The target was dimethyladenosine transferase from Actinomycetes.

Target sequence: MTPADHAVIAGRTVTASTVVAAPAAEVFALLADPHRHHEFDGSGTVRAAVTGPDRLGPGDRFSMSMRIGMPYRVTNSVVEFEQDRRIAWCHFAKAIWRYELDPVDGGTRVTETFDYGGSRFARGMELMKFPQGNAKSIRDTLRRLVTIFGAPA

Starting binder sequence: MNAADILFVKFFLVLRIVESRADNSDDDGDDDAFIDFTDLDDLSDEEIIKFFERLFEKLLKRLQ

The predicted pose of the binder on its target:
């Protein structure tokens, strides 16, 4: 797999990885704080008006303001959770956003996945090129995480 | 292609048209609640479809 410059679209998943120079627990703390998601969001759609706990746990919900053409609010639910290793959430469309953290020498490998195979809108998303747009968003998010935490030596 | 896919495509196309016609006067905080998707998790697929049908009609009228 190439460095974070290329996201892979395979089946109904879009995934990419990078390595950051920080422990997994530090990266996870950022991902698990929905009030900080705007700091790393590569889509350009996340706004700052967030409600939810300061630290997400299994089954927790958080709502945020978004903008695509028009402003809207959406509620996400945490559907996968393993402290310092994995967190994933989805909203009513039932596409899953997942982060996986693997300790490596010099830092943490961060893998971001958009899994829309279970979405009620999967074919509509394909017709509107969401997998391709989200591939770009994932690359941008991973680059922001490298900026935040540093590149490994 | 099922009914949900069709509504998704229609909704997103309308959002693109709204974005292309938007001016800079819509940046205040009350716009954050214009489309409220926060209570949809418990709805059936049929109820989701009806929600998007009403939303689509509302958005089309806004474009007039």
């Amino acid at each position: 797999m190439t460095p974070a410059d290329h996201a892979v679209i395979a089946g109904r998943t879009v995934t990419a990885s990078t390595v950051v120079a920080a422990p997994a627990a530090e990266v996870f703390a950022l991902l698990a704080d929905p009030h900080r998601h705007h700091e790393f969001d590569g889509s350009g759609t996340v706004r700052a008006a967030v409600t939810g706990p300061d630290r997400l746990g299994p089954g927790d919900r958080f709502s945020m303001s978004m903008r695509i053409g028009m402003p809207y609010r959406v509620t996400n639910s945490v559907v996968e959770f393993e402290q310092d290793r994995r967190i994933a959430w989805c909203h009513f469309a039932k596409a899953i956003w997942r982060y996986e953290l693997d300790p490596v020498d010099g830092g943490t490998r961060v893998t971001e996945t958009f899994d829309y195979g279970g979405s009620r809108f999967a074919r509509g998303m394909e017709l509107m090129k969401f997998p391709q747009g989200n591939a770009k968003s994932i690359r941008d998010t991973l680059r922001r995480l490298v900026t935040i935490f540093g590149a490994p030596a | 292609m099922n009914a949900a896919d069709i509504l998704f495509v229609k909704f997103f196309l309308v959002l693109r048209i709204v974005e292309s016609r938007a001016d800079n006067s819509d940046d205040d905080g009350d716009d954050d609640a214009f489309i409220d998707f926060t209570d949809l998790d418990d709805l059936s697929d049929e109820e989701i479809i009806k929600f998007f049908e009403r939303l689509f009609e509302k958005l089309l009228k806004r474009l007039q």

Every structure and binding outcome described here was predicted by computation, not measured.

## Round 1

D5F+T38Q weakened predicted binding relative to the starting design. Asp5, in the binder's first helix, had hydrogen-bonded to the backbone of target Arg123 and Gly124, which a phenyl ring cannot do. Binder loop residue Thr38 had rested against target Arg73 and Val74, its backbone bonded to Thr75. The variant could not be placed reliably on the target, and the effects of the two edits could not be separated.

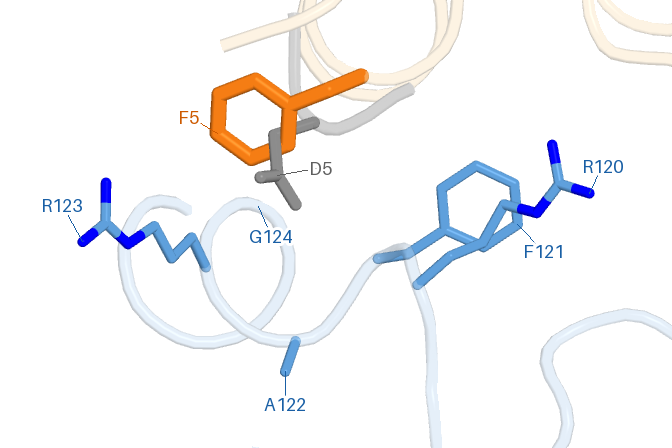
D5F beside target Arg123 and Gly124, with the old side chain in gray, the new one in orange and target residues in blue. Here and below, any dashes link polar atoms that lie close in one sampled model; the description keeps to bonds found in a majority of the models.

## Round 2

The calculation disfavored R16E+D45E+F52H, also made on the starting design. Originally, Arg16 in the binder's first helix touched target Met128, while in its second helix Asp45 formed a salt bridge with target Arg120 and Phe52 lay against target Phe92. The edits reversed a charge, lengthened an acidic side chain and made a nonpolar ring polar. With no dependable model of the complex, any of them could have been responsible.

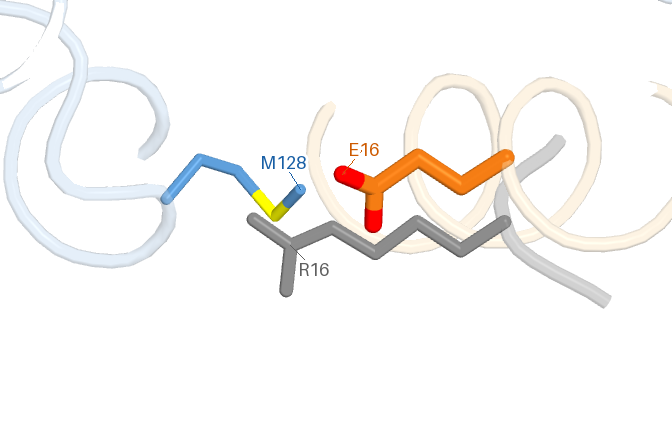
R16E next to target Met128.

## Round 3

F8A+F37W+F52Y was inferior to the starting design by the score. Phe8 in the binder's first helix had nestled among target Phe121, Gly124, Met125, Met128 and Phe130, a nonpolar patch that alanine is probably too small to cover. Binder Phe37, in the loop, and Phe52 had both met target Phe92, where larger rings may fit poorly. These remain inferences, as the variant's binding mode was uncertain.

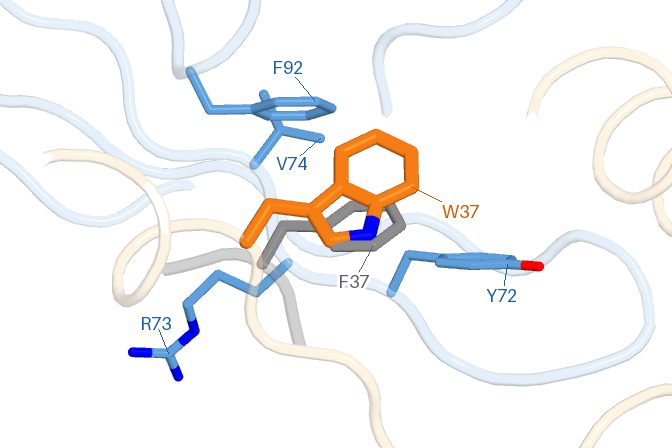
F37W with target Tyr72, Arg73, Val74 and Phe92.

## Round 4

A4M+I35M was expected to enhance affinity and became the best design so far. In the binder's first helix, Ala4 had touched only target Phe121, whereas the longer Met4 also reached Arg120. In the binder loop, Met35 preserved isoleucine's contact with target Tyr72 and its backbone hydrogen bonds to Pro71 and Arg73. Elsewhere, the backbone of binder Leu43 gained a hydrogen bond to target Arg120, and binder Leu13 lost contact with target Met128. The added reach of Met4 plausibly helped, although neither edit was tested alone.

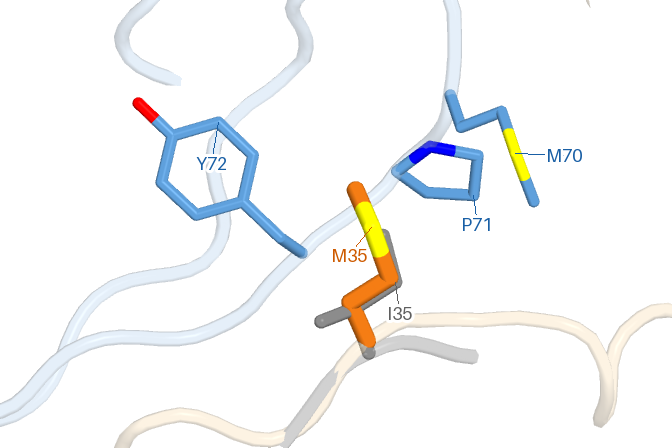
I35M alongside target Met70, Pro71 and Tyr72.

## Round 5

With F8Y+F12L+F34M+F37M, predicted binding was much weaker than for the best design so far. In the binder's first helix, Phe8 had occupied the nonpolar patch and Phe12 had met target Ile68 and Phe130. In its loop, Phe34 had touched target Arg73, and Phe37 had covered target Tyr72, Val74 and Phe92. Adding a hydroxyl at position 8 while removing the other rings may have spoiled this packing, but no trustworthy arrangement emerged to show how.

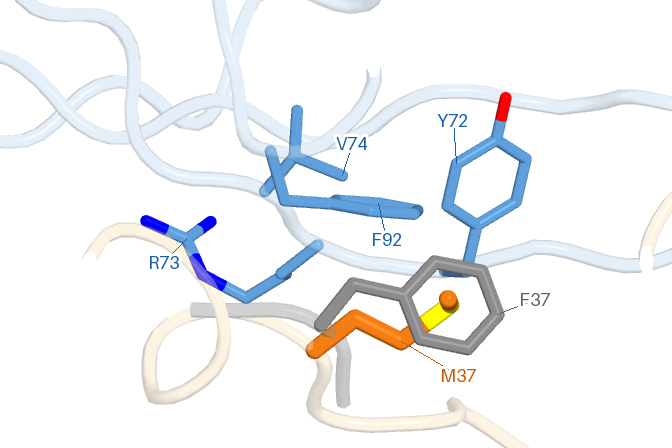
F37M near target Tyr72, Arg73, Val74 and Phe92.

## Round 6

D5E+F8L+F34L was expected to reduce affinity. Binder Glu5 kept the hydrogen bond to the backbone of target Arg123 but lost the one to Gly124, suggesting that aspartate's shorter length suits this site. Binder Leu8 no longer reached target Met128 or Phe130. Broader contact between binder Leu34 and target Pro71, Tyr72 and Arg73 evidently did not compensate, nor did a new contact from binder Phe12 to target Met128.

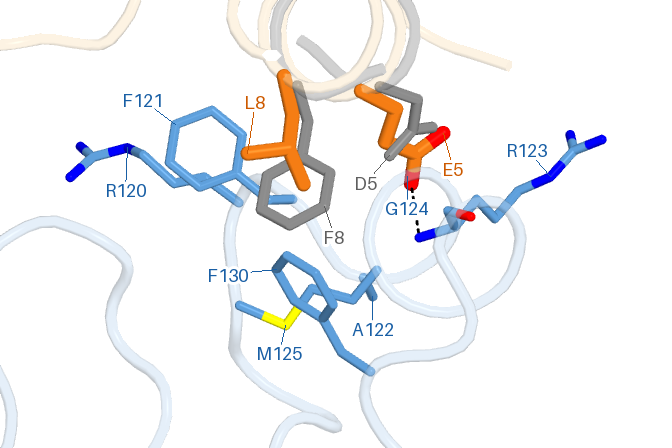
D5E and F8L with target Phe121, Arg123, Gly124, Met125 and Phe130.

## Round 7

M1L+A22R+D41H proved superior by the score and was carried forward. In the binder loop, Asp41 had formed a salt bridge with target Arg61 and a hydrogen bond to the backbone of Phe92. Its replacement, His41, lay against target Arg61, Ser77 and His91, while binder Asp42 took over the salt bridge. The loop may therefore have gained packing without sacrificing a charge pair. At the binder's N-terminus, Leu1 retained contact with target Leu127, and Arg22 in its first helix only grazed target Met70.

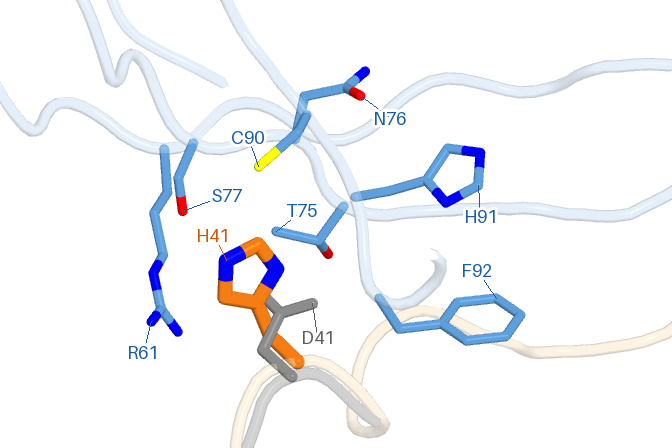
D41H among target Arg61, Ser77, His91 and Phe92.

## Round 8

Predicted binding grew stronger with I6R+F12M+D32E+A33V, and all four edits were kept. Binder Met12 contacted target Met128 and Phe130, a nonpolar surface to which its flexible side chain may adapt well. In the binder loop, Val33 settled against target Met70, which alanine had only brushed. Binder Leu1 also reached target Arg123. Binder positions 6 and 32 made no persistent contact before or after, so nonpolar packing is a plausible, though unisolated, explanation.

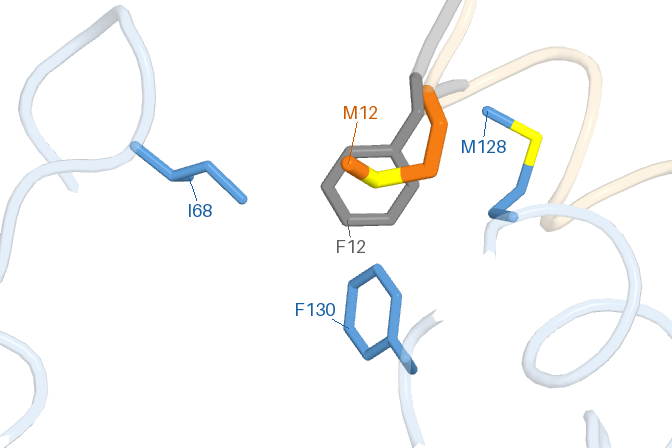
F12M with target Ile68, Met128 and Phe130.

## Round 9

D5I+I48W was strongly disfavored by the calculation. Binder Ile5 could not reproduce aspartate's hydrogen bonds and scarcely met the target. In the binder's second helix, Trp48 contacted target Phe92 and Phe121 in place of isoleucine's partner, Arg120. Target Met128 gained contact with binder Arg16 but lost it with binder Phe8 and Val9. Both the missing polar anchor and a rearrangement around the bulky indole could have contributed.

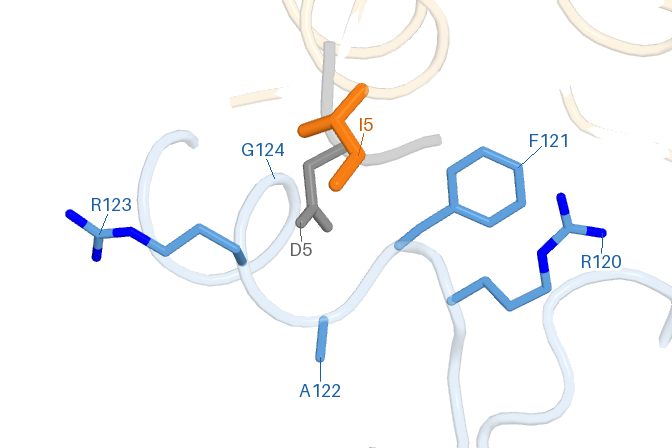
D5I beside target residues Arg120 through Gly124.

## Round 10

E19V+D31S+K58R left predicted binding essentially unchanged and was not retained. In the binder's first helix, Glu19 had touched target Gly69, and the nonpolar Val19 touched Met70 as well. Binder positions 31, in the loop, and 58, in the second helix, had no lasting target contact in either form. The extra packing brought no net benefit in this combination.

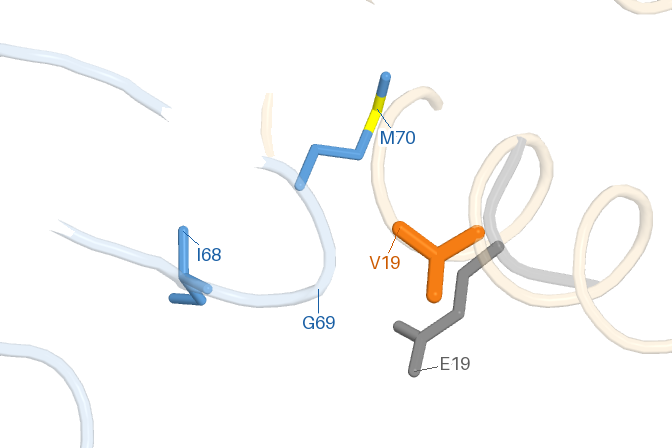
E19V near target Ile68, Gly69 and Met70.

## Round 11

The calculation favored E19V+S20A+L43A, making it the best design so far. Binder Val19 again met target Gly69 and Met70, while binder Ala20, like the serine before it, had no stable target partner. Binder Ala43 kept the loop's backbone hydrogen bond to target Arg120. Binder His41 added contact with target Thr75 and a hydrogen bond to Ser77, and binder Glu32 replaced Val33 against target Met70.

Because E19V had also appeared in the neutral round 10, the accompanying edits probably made the difference. Alanine may have stabilized the helix at position 20 or let the loop settle at position 43.

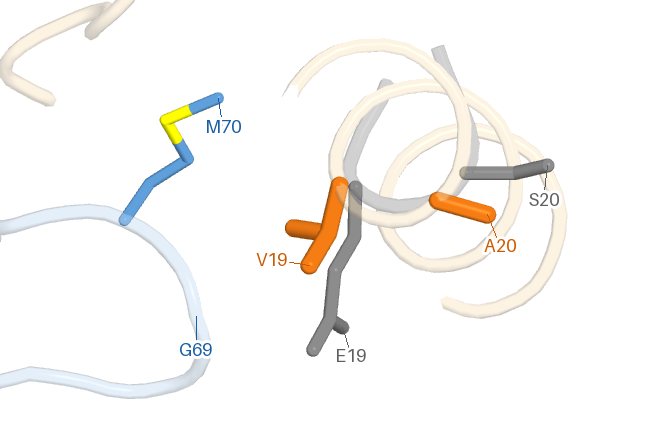
E19V and S20A with target Gly69 and Met70.

## Round 12

V33T+F34Q+M35Y gave weaker predicted binding. Binder Phe34 had spanned target Pro71, Tyr72 and Arg73, but neither glutamine there nor threonine at position 33 held a contact. Binder Tyr35 kept contact with target Met70 and the backbone pairing with Arg73, yet lost Tyr72 and the hydrogen bond to Pro71. Making this stretch of loop more polar appeared to loosen it from the target strand.

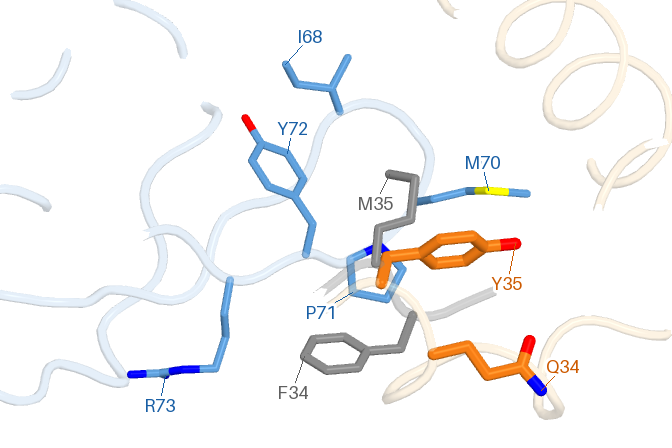
M35Y and F34Q along target Met70, Pro71, Tyr72 and Arg73.

## Round 13

D5F+F8W was far inferior by the score. Binder Phe5 still lay against target Arg123 and Gly124 but offered no hydrogen bonds. Binder Trp8, despite its size, lost target Met128, and binder Leu1 came away from target Arg123 and Leu127. Two enlarged side chains on one helical face may have dislodged the binder's N-terminal end.

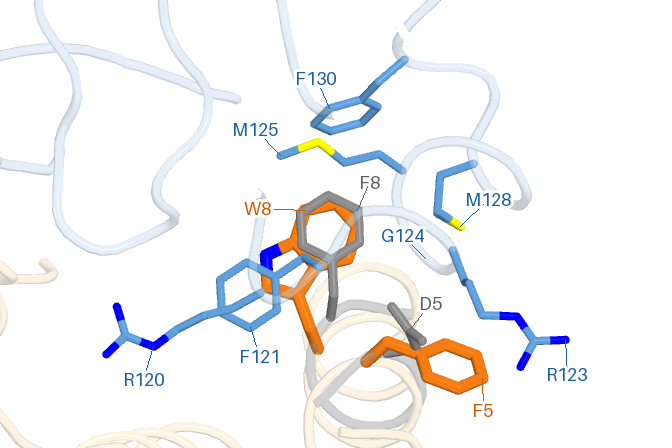
F8W and D5F with target Phe121, Arg123, Gly124, Met125, Met128 and Phe130.

## Round 14

L13E+L15A+R16P+F34Y was expected to reduce affinity sharply. In the binder's first helix, Leu13 had rested on target Met128 and Leu15 on target Met70, and their replacements only skimmed those methionines. Binder Pro16 lost an already marginal contact with target Met128, but proline lacks a backbone amide hydrogen and may also have distorted the helix. In the loop, binder Tyr34 retained target Pro71 and Arg73 but lost Tyr72.

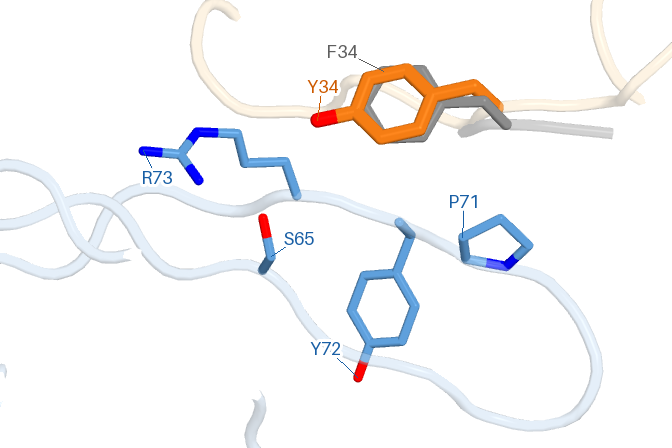
F34Y beside target Ser65, Pro71, Tyr72 and Arg73.

## Round 15

L1M+M4L+V19E, which restored two starting residues, was disfavored by the calculation. Binder Met1 and Leu4 kept their predecessors' target partners, so the contacts revealed no penalty there. Binder Glu19 and Glu32 both lost contact with target Met70, and binder Arg22 lost a hydrogen bond to the backbone of target Gly69. A looser hold on this target loop may explain the result, although round 10 cautions against blaming position 19 alone.

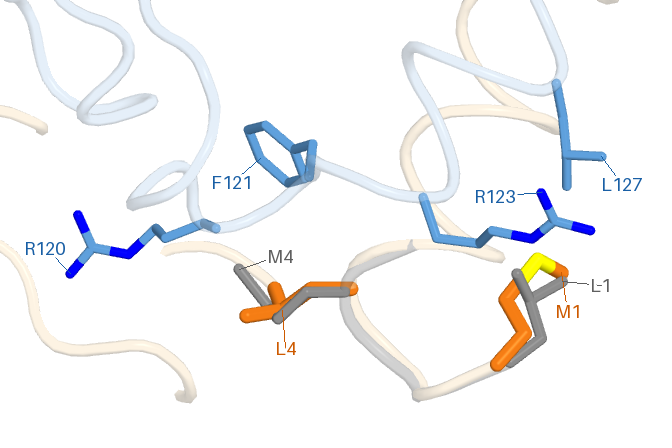
L1M and M4L with target Arg120, Phe121, Arg123 and Leu127.

## Round 16

Predicted binding was far weaker after M12I+M35F+F37R+F52M. Binder Met35 and Phe37 had paired with the backbone of the target strand, binder Phe37 and Phe52 had shared target Phe92, and binder Met12 had met target Met128 and Phe130. Arginine at position 37 would bring a charge onto a largely nonpolar surface, making it a plausible cause. However, the variant's placement was unreliable, and the other edits may also have mattered.

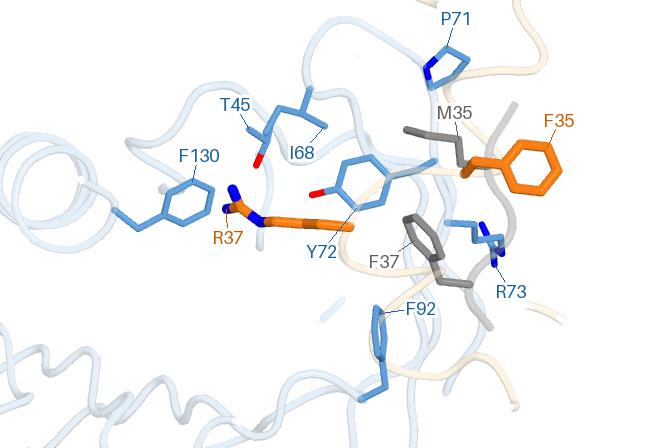
M35F and F37R, with the variant laid onto the earlier design's pose, near target Pro71, Tyr72, Arg73 and Phe92.

## Final design

The best design overall came from round 11 and carried M1L+A4M+I6R+F12M+E19V+S20A+A22R+D32E+A33V+I35M+D41H+L43A. It was far superior to the starting design by the score, and its interface was predicted with confidence.

Final binder sequence: LNAMDRLFVKFMLVLRIVVARRDNSDDDGDDEVFMDFTDLHDASDEEIIKFFERLFEKLLKRLQ

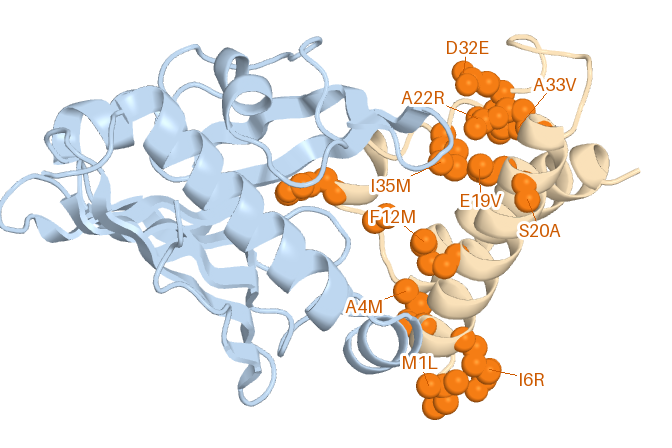
The final complex, with the target in pale blue, the binder in pale orange and side chains that differ from the start as orange spheres.

The predictions favored a binder helix presenting a nonpolar face to the target region from Phe121 to Phe130. That face centered on binder Phe8, flanked by Leu1, Met4, Val9, Met12 and Leu13, with the short carboxylate of Asp5 bonding to the target backbone. Farther along, binder Leu15 and Val19 supplied aliphatic contacts to target Met70.

They also favored a loop paired with the target strand at Pro71 and Arg73, with nonpolar side chains at binder positions 34, 35 and 37 around target Tyr72. Binder Phe37, Leu40 and Phe52 gathered on target Phe92. Polar contacts completed the interface: binder His41 bonded to target Ser77, and binder Glu32, Asp42 and Asp45 formed salt bridges with target Arg67, Arg61 and Arg120, respectively.

Every variant that replaced binder Asp5, Phe8, Phe37 or Phe52 was disfavored, as were those that made positions 33 to 35 more polar or combined a helix proline with the loss of Leu13 and Leu15. Since edits always came in groups, the predictions argue for avoiding these changes without establishing the cost of any single one.